Researcher: The target is a DUF3788 domain-containing protein from Bacillota. Its site spans strands, loops and nearby helices, with many lysines and arginines beside a hydrophobic patch.

Target sequence: MIDLQDRNHIPSMEELEDLIRNPLFGKFCLEMEQRYGVCGKPEFSRCDWERGWNLKFKKSGKSLCVIYPRENYITVMVVVGAKEKGTVEEQLLELSPLLQDVYHHTKEGNGQRWLMIDLEDEGNVYRDVLKLIDIRYQCR

Starting binder, a three-helix miniprotein of 73 residues: NDFQEFMNILRRAREKIRELLRRHREDPEMSENELEDLLENLAIDAQQEVNARQFDLFMEMFGQMVAELKAEQ

Modelled complex:
């Protein structure tokens, strides 16, 4: 099993899939490629509480999401900034309760919420995170 | 030490903000929305170097640096 805290070893997709052991990860990455033409780029975080390799998805300099690999699930970070806030809040009650809770408990700083959402399966939370990412992509 | 590392992170972020603002000023095809997206991405990249106790302070100072550097133009 790879060590995600080894700065000198950039993880491959196969190594990430073997670590995570959840088919939603590969499916999520494929969805990002199919919808937006983006592939995840491994980057190393030196932050003490989130130290290690993560996977950044960007389109034309705009962050769409960041994946933090976990064993048996992933955590996905999505920014809801000033451009997305109105649209997200209009749809918020239609999203899963977990997402509503994360949104309301995430502090807004500099006009932005950095939402951290755990994806454990391909259920409602998974589909709603993809909806958030699409809102992020469509807002100019 | 932690303080010196945090100040180095802010200094590097400040220089990158300055460069983005210069690009925006000099490139008529770079929209305000595109600048905002690039600034958000820069904040995401820079925060990966700060610890959890510094996150709120980093976000506040990042916003202040953007405002200050825009005013210098």
């Amino acid at each position: 099993m790879i060590d995600l805290q080894d700065r000198n070893h950039i993880p491959s997709m196969e190594e990430l899939e073997d670590l995570i052991r959840n088919p939603l990860f590969g499916k999520f990455c494929l969805e990002m490629e199919q919808r937006y033409g983006v592939c995840g780029k491994p980057e190393f975080s030196r932050c003490d509480w989130e130290r290690g390799w993560n996977l950044k998805f960007k389109k034309s300099g705009k962050s769409l999401c960041v994946i933090y690999p976990r064993e048996n699930y992933i955590t996905v970070m999505v920014v809801v900034g000033a451009k997305e806030k109105g649209t997200v809040e209009e749809q918020l009650l239609e999203l899963s309760p977990l997402l509503q809770d994360v949104y309301h408990h995430t502090k807004e700083g500099n006009g932005q919420r950095w939402l951290m959402i755990d994806l454990e399966d391909e259920g409602n939370v998974y589909r709603d995170v993809l909806k958030l990412i699409d809102i992020r992509y469509q807002c100019r | 030490n932690d303080f010196q590392e945090f100040m180095n992170i802010l200094r590097r972020a400040r220089e990158k903000i300055r460069e983005l603002l210069r690009r925006h000023r000099e490139d008529p095809e770079m929209s305000e929305n595109e600048l905002e997206d690039l600034l958000e991405n820069l904040a995401i990249d820079a925060q990966q170097e700060v610890n959890a106790r510094q996150f709120d302070l980093f976000m506040e100072m990042f916003g202040q640096m953007v405002a200050e550097l825009k005013a210098e133009q």

Modeller: All structures and binding effects here are inferred by computation, not measured. Each design is compared with the parent sequence, meaning the best one so far.

Researcher: What consequence do p.Asn33Ser and p.Asp37Asn together have for binding?

Modeller: Predicted binding is about unchanged, so neither is kept. In the binder's second helix, Asn37 replaces salt bridges to target Lys62 and Lys83 with a hydrogen bond to Lys83. That lysine also gains a hydrogen bond from binder Ser33 and a salt bridge from binder Glu36, which may compensate.

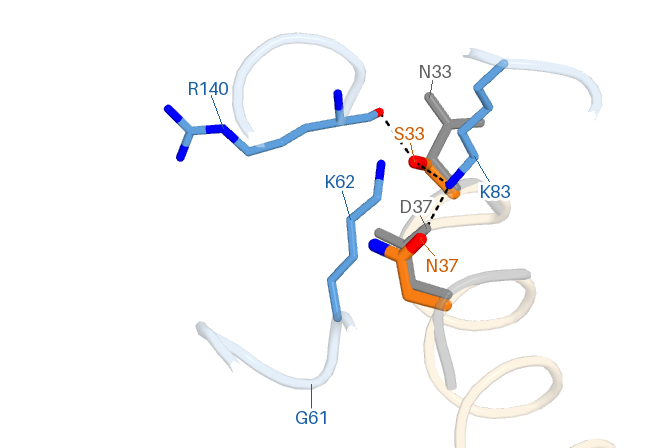
Substitutions p.Asn33Ser and p.Asp37Asn, with old side chains gray, new ones orange, and target Gly61, Lys62, Lys83 and Arg140 blue. Throughout, dashed lines are the polar contacts of just the one model drawn; a bond that most other predictions lack is treated as absent in the text.

Researcher: How would you categorise p.Glu49Asp with p.Ala52Ser: affinity-enhancing, reducing or neutral?

Modeller: Affinity-enhancing, by prediction, and both carry forward. The shorter Asp49, ending the second helix, forms a salt bridge with target Arg46, which glutamate only grazed. Ser52, in the third helix, stays against target Trp49 and adds hydrogen bonds to target Asp48. Either substitution, or both, could be responsible.

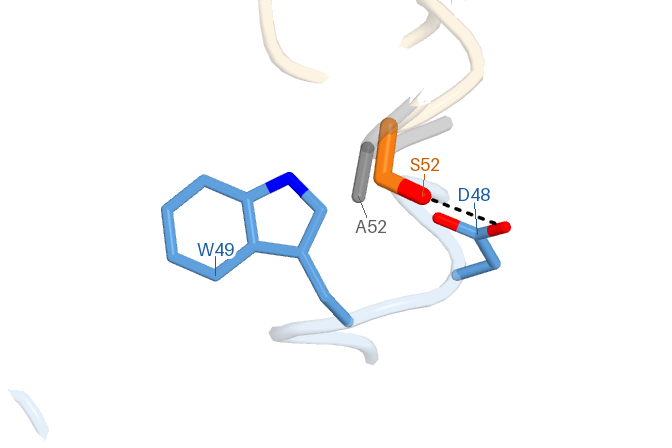
Substitution p.Ala52Ser beside target Asp48 and Trp49.

Researcher: How does p.Asp56Tyr affect the thermodynamic favourability of binding?

Modeller: It is predicted to go up, and Tyr56 is kept. This third-helix position gives up a salt bridge to target Lys107, but tyrosine hydrogen-bonds to that residue's backbone and lies against it and target Gly109. Binder Met59 also gains contact with target Asn110. Broader coverage of this loop probably outweighs the lost charge pair.

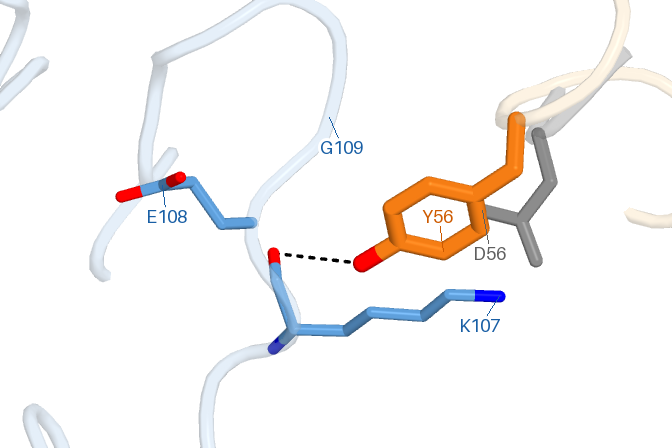
Substitution p.Asp56Tyr beside target Lys107, Glu108 and Gly109.

Researcher: A colleague asks how the p.Glu34Asp design compares with the parent sequence. What is your opinion?

Modeller: It is predicted to bind far more poorly, so Glu34 stays. Neither side chain at this second-helix position holds a steady contact with the target, so the contacts do not explain the loss.

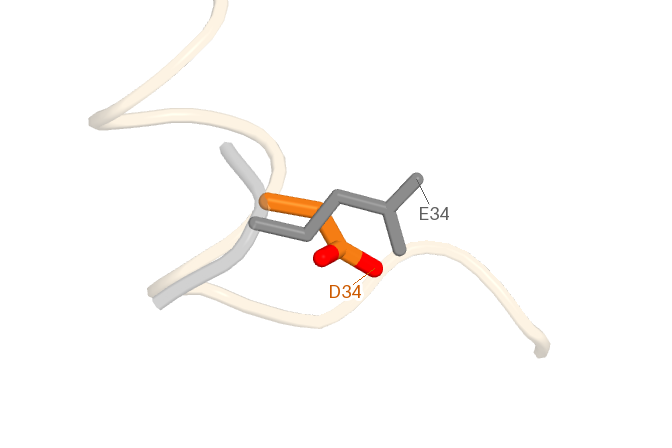
Substitution p.Glu34Asp, with no target residue close enough to draw.

Researcher: What do p.Gln48Lys and p.Gly63Asp together do to binding?

Modeller: Predicted binding becomes far weaker, and both are dropped. In the parent's second helix, Gln48 hydrogen-bonds to target Lys56 and, through its backbone, to target Ser45, Arg46 and Cys47. Gly63, in the third helix, only brushes target Asn110. The variant cannot be placed reliably on the target. Repulsion between the new lysine and Lys56 is plausible, but this design does not separate the substitutions.

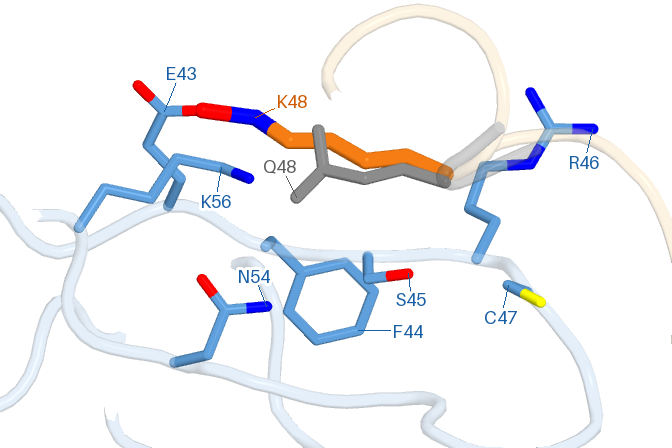
Substitution p.Gln48Lys beside target Ser45, Arg46, Cys47 and Lys56.

Researcher: Which affinity category does p.Asn41Asp fall into?

Modeller: It is computed to enhance affinity and joins the parent sequence. In the second helix, Asn41 hydrogen-bonds to target Lys58, whereas Asp41 forms salt bridges with both Lys56 and Lys58. Adding charge at nearly the same size seems to suit these strand lysines, even though binder Asp45 loses its bridge to Lys58 and binder Asp49 loses some contact with target Arg46.

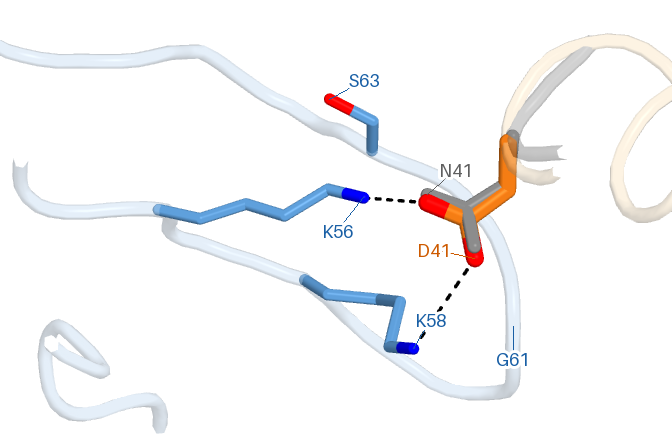
Substitution p.Asn41Asp beside target Lys56, Lys58, Gly61 and Ser63.

Researcher: How does the favourability of binding respond to p.Ile9Val with p.Asn51His?

Modeller: It rises in the prediction, and both are kept. Position 9, in the first helix, has no stable target contact either way, and loop position 51 just skims target Asp48 before and after. Binder Gln48 even loses its backbone hydrogen bond to target Ser45. The contacts explain neither the gain nor which substitution supplies it.

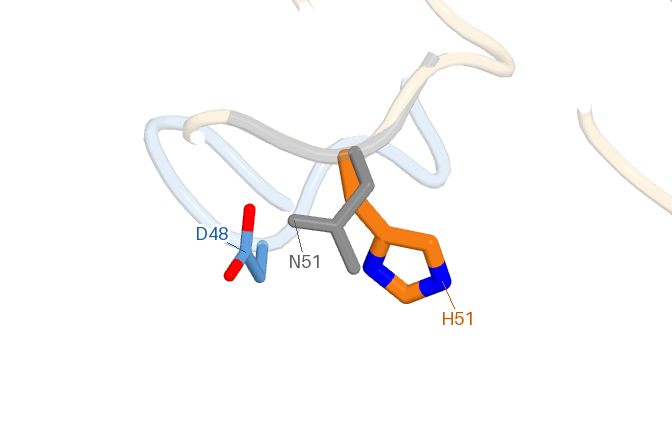
Substitution p.Asn51His beside target Asp48.

Researcher: My colleague wonders whether p.Asn33Ser alone gives poorer, comparable or stronger binding. Your view?

Modeller: Predicted binding is comparable, so Asn33 remains. Serine keeps the backbone hydrogen bond to target Lys83 and adds hydrogen bonds to that lysine and the backbone of target Arg140, but no longer nestles against Arg140. The exchange appears roughly even.

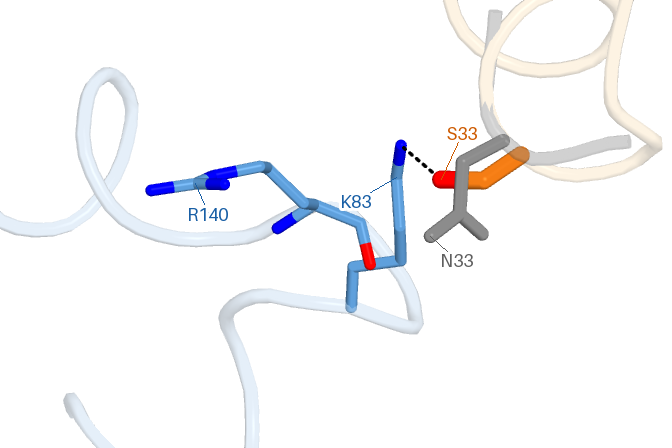
Substitution p.Asn33Ser beside target Lys83 and Arg140.

Researcher: What consequence does p.Leu57Glu have?

Modeller: Essentially none for predicted binding, and Leu57 stays. Neither residue at this third-helix position steadily engages the target, which may be why the added charge matters little.

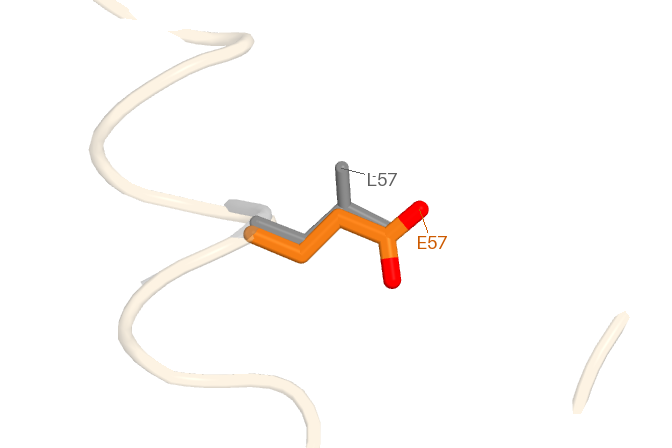
Substitution p.Leu57Glu, with no target residue near enough to show.

Researcher: How would you classify the effect of p.Ala43Glu on affinity?

Modeller: Affinity-reducing, as modelled, so it is not kept. Ala43, in the second helix, lightly touches target Trp114. Glutamate hydrogen-bonds to target Asn110 and Gln112, and binder Met59 gains contact with Gln112, but binder Ile44 loses contact with target Met77. The new bonds may not repay the disturbed hydrophobic packing and the cost of stripping water from a charge.

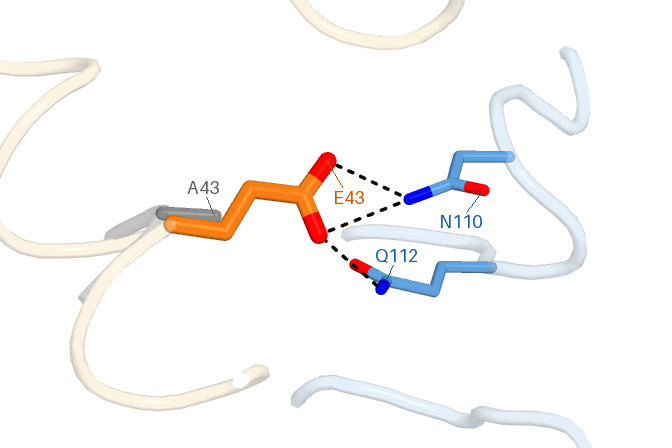
Substitution p.Ala43Glu beside target Asn110 and Gln112.

Researcher: What happens to the favourability of binding with p.Phe55Tyr?

Modeller: It is expected to go down, so Phe55 stays. From the third helix, phenylalanine rests against target Trp49 and Trp114, while tyrosine retains only Trp114. The added hydroxyl probably fits poorly in this aromatic setting.

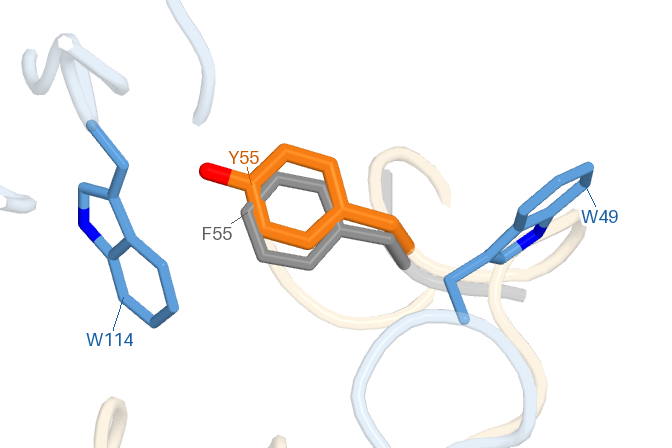
Substitution p.Phe55Tyr beside target Trp49 and Trp114.

Researcher: What should I tell a colleague comparing p.Val50Leu plus p.Tyr56Arg with the parent sequence?

Modeller: That design is predicted to bind more poorly, and neither substitution is kept. Loop residue Leu50 makes only glancing contact with target Arg46, Cys47 and Asp48. Arg56 loses tyrosine's hydrogen bond and packing and puts a positive charge near target Lys107, while binder Met59 loses target Asn110. Binder Asn33 and Glu36 gain contacts with target Lys83, apparently too little to compensate. Arginine is the likelier cause, though it is not isolated.

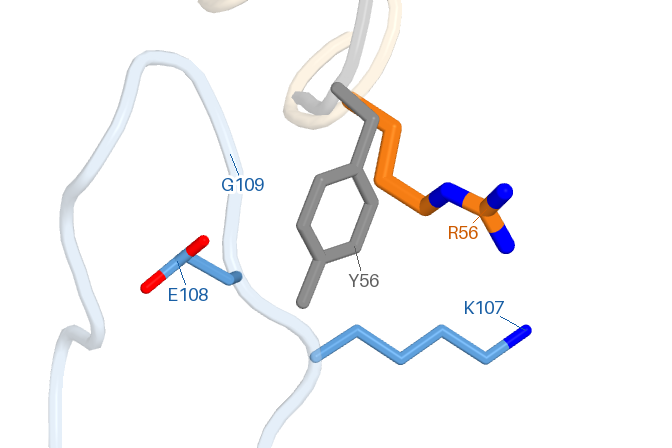
Substitution p.Tyr56Arg beside target Lys107, Glu108 and Gly109.

Researcher: What does p.Met7Leu mean for binding?

Modeller: Computed binding is about the same, so Met7 remains. One hydrophobic residue replaces another in the first helix, and neither has a lasting target contact.

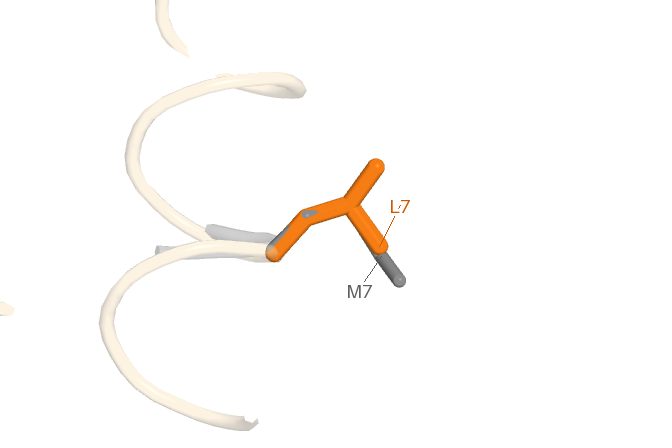
Substitution p.Met7Leu, with no target residue within drawing range.

Researcher: Is p.Glu40Lys with p.Asp49Thr affinity-enhancing, reducing or neutral?

Modeller: Strongly affinity-reducing in the prediction, and both are discarded. In the parent's second helix, Glu40 forms a salt bridge with target Arg136, despite lying near target Glu84, and Asp49 pairs with target Arg46. The variant has no dependable modelled arrangement. Reversing one charge and removing the other presumably breaks both bridges, but their shares of the loss are unknown.

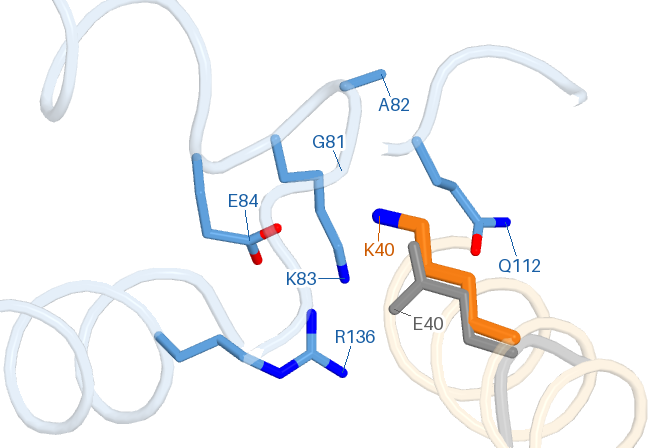
Substitution p.Glu40Lys, laid onto the earlier design's pose, beside target Lys83, Glu84, Gln112 and Arg136.

Researcher: How is the favourability of binding affected by p.Gln48Met?

Modeller: It is predicted to fall sharply, so Gln48 stays. Its amide now hydrogen-bonds to target Glu43 and Asn54, while its backbone pairs with those of target Arg46 and Cys47. The methionine design finds no convincing placement. Methionine is similar in size but lacks the amide, suggesting that this position depends on polar bonding.

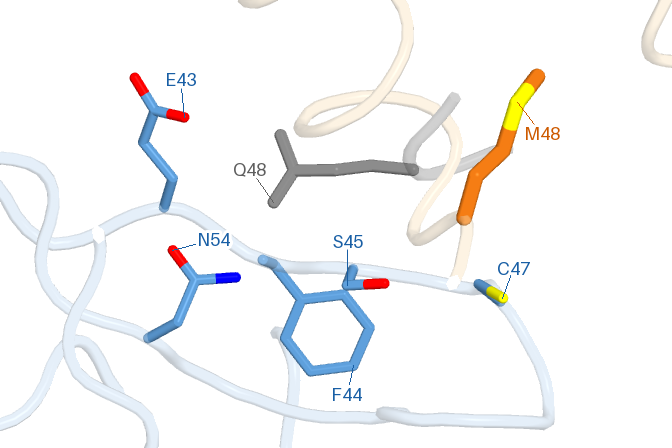
Substitution p.Gln48Met, laid onto the earlier design's pose, beside target Glu43, Ser45, Cys47 and Asn54.

Researcher: My colleague asks whether the p.Asp37Gln design binds more strongly, comparably or more poorly. What do you think?

Modeller: Far more poorly, by prediction, so Asp37 stays. Aspartate forms salt bridges with target Lys62 and Lys83, and with glutamine the binder's placement becomes uncertain. Charge loss alone is an incomplete explanation, because Asn37 is tolerated alongside Ser33 in the starting sequence. Glutamine's extra length may matter, as may the different sequence around it.

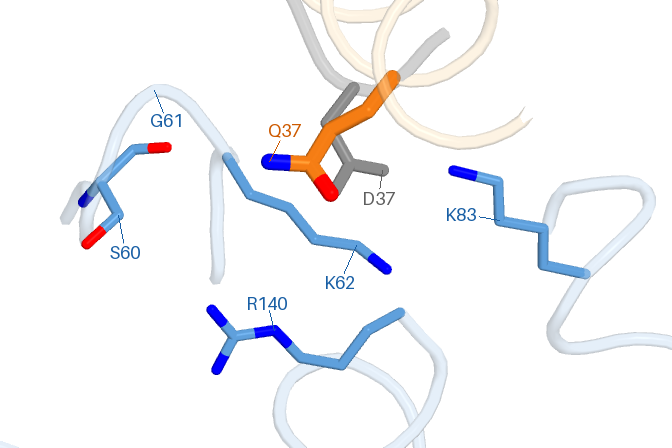
Substitution p.Asp37Gln beside target Gly61, Lys62, Lys83 and Arg140.

Researcher: Which design is best overall?

Modeller: The one carrying p.Ile9Val, p.Asn41Asp, p.Glu49Asp, p.Asn51His, p.Ala52Ser and p.Asp56Tyr. It is predicted to bind far better than the start, with a confidently modelled interface.

Its sequence: NDFQEFMNVLRRAREKIRELLRRHREDPEMSENELEDLLEDLAIDAQQDVHSRQFYLFMEMFGQMVAELKAEQ

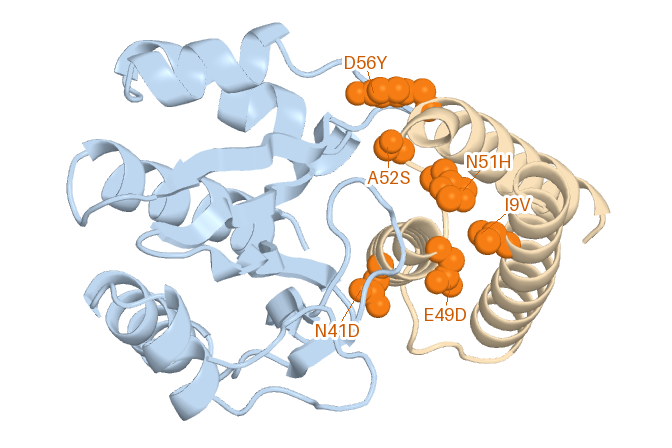
The whole final complex, with the target pale blue, the binder pale orange, and side chains that differ from the start as orange spheres.

Researcher: What does this target want from a binder?

Modeller: The predictions favour an acidic second helix facing the target's basic residues. Binder Asp37 pairs with target Lys62 and Lys83, Glu40 with Arg136, Asp41 with Lys56 and Lys58, Asp45 with Lys56, and Asp49 with Arg46. At binder position 48 they favour glutamine, whose amide can both donate and accept hydrogen bonds.

Hydrophobic contact comes from binder Ile44 against target Met77, Val79 and Trp114, binder Phe55 against both tryptophans, and binder Met59 against Trp114. At position 56, tyrosine is preferred along the target's Lys107 loop. Small residues appear to suit binder positions 43 and 52, although the evidence for Ser52 is shared with Asp49.

The predictions argue against glutamine at 37, glutamate at 43, methionine at 48 and tyrosine at 55. Positive charges at 40, 48 and 56 also look unfavourable, though each appears only in a paired substitution. They also favour keeping binder Glu34 over aspartate, which shows that a position without steady target contacts is not necessarily free to change.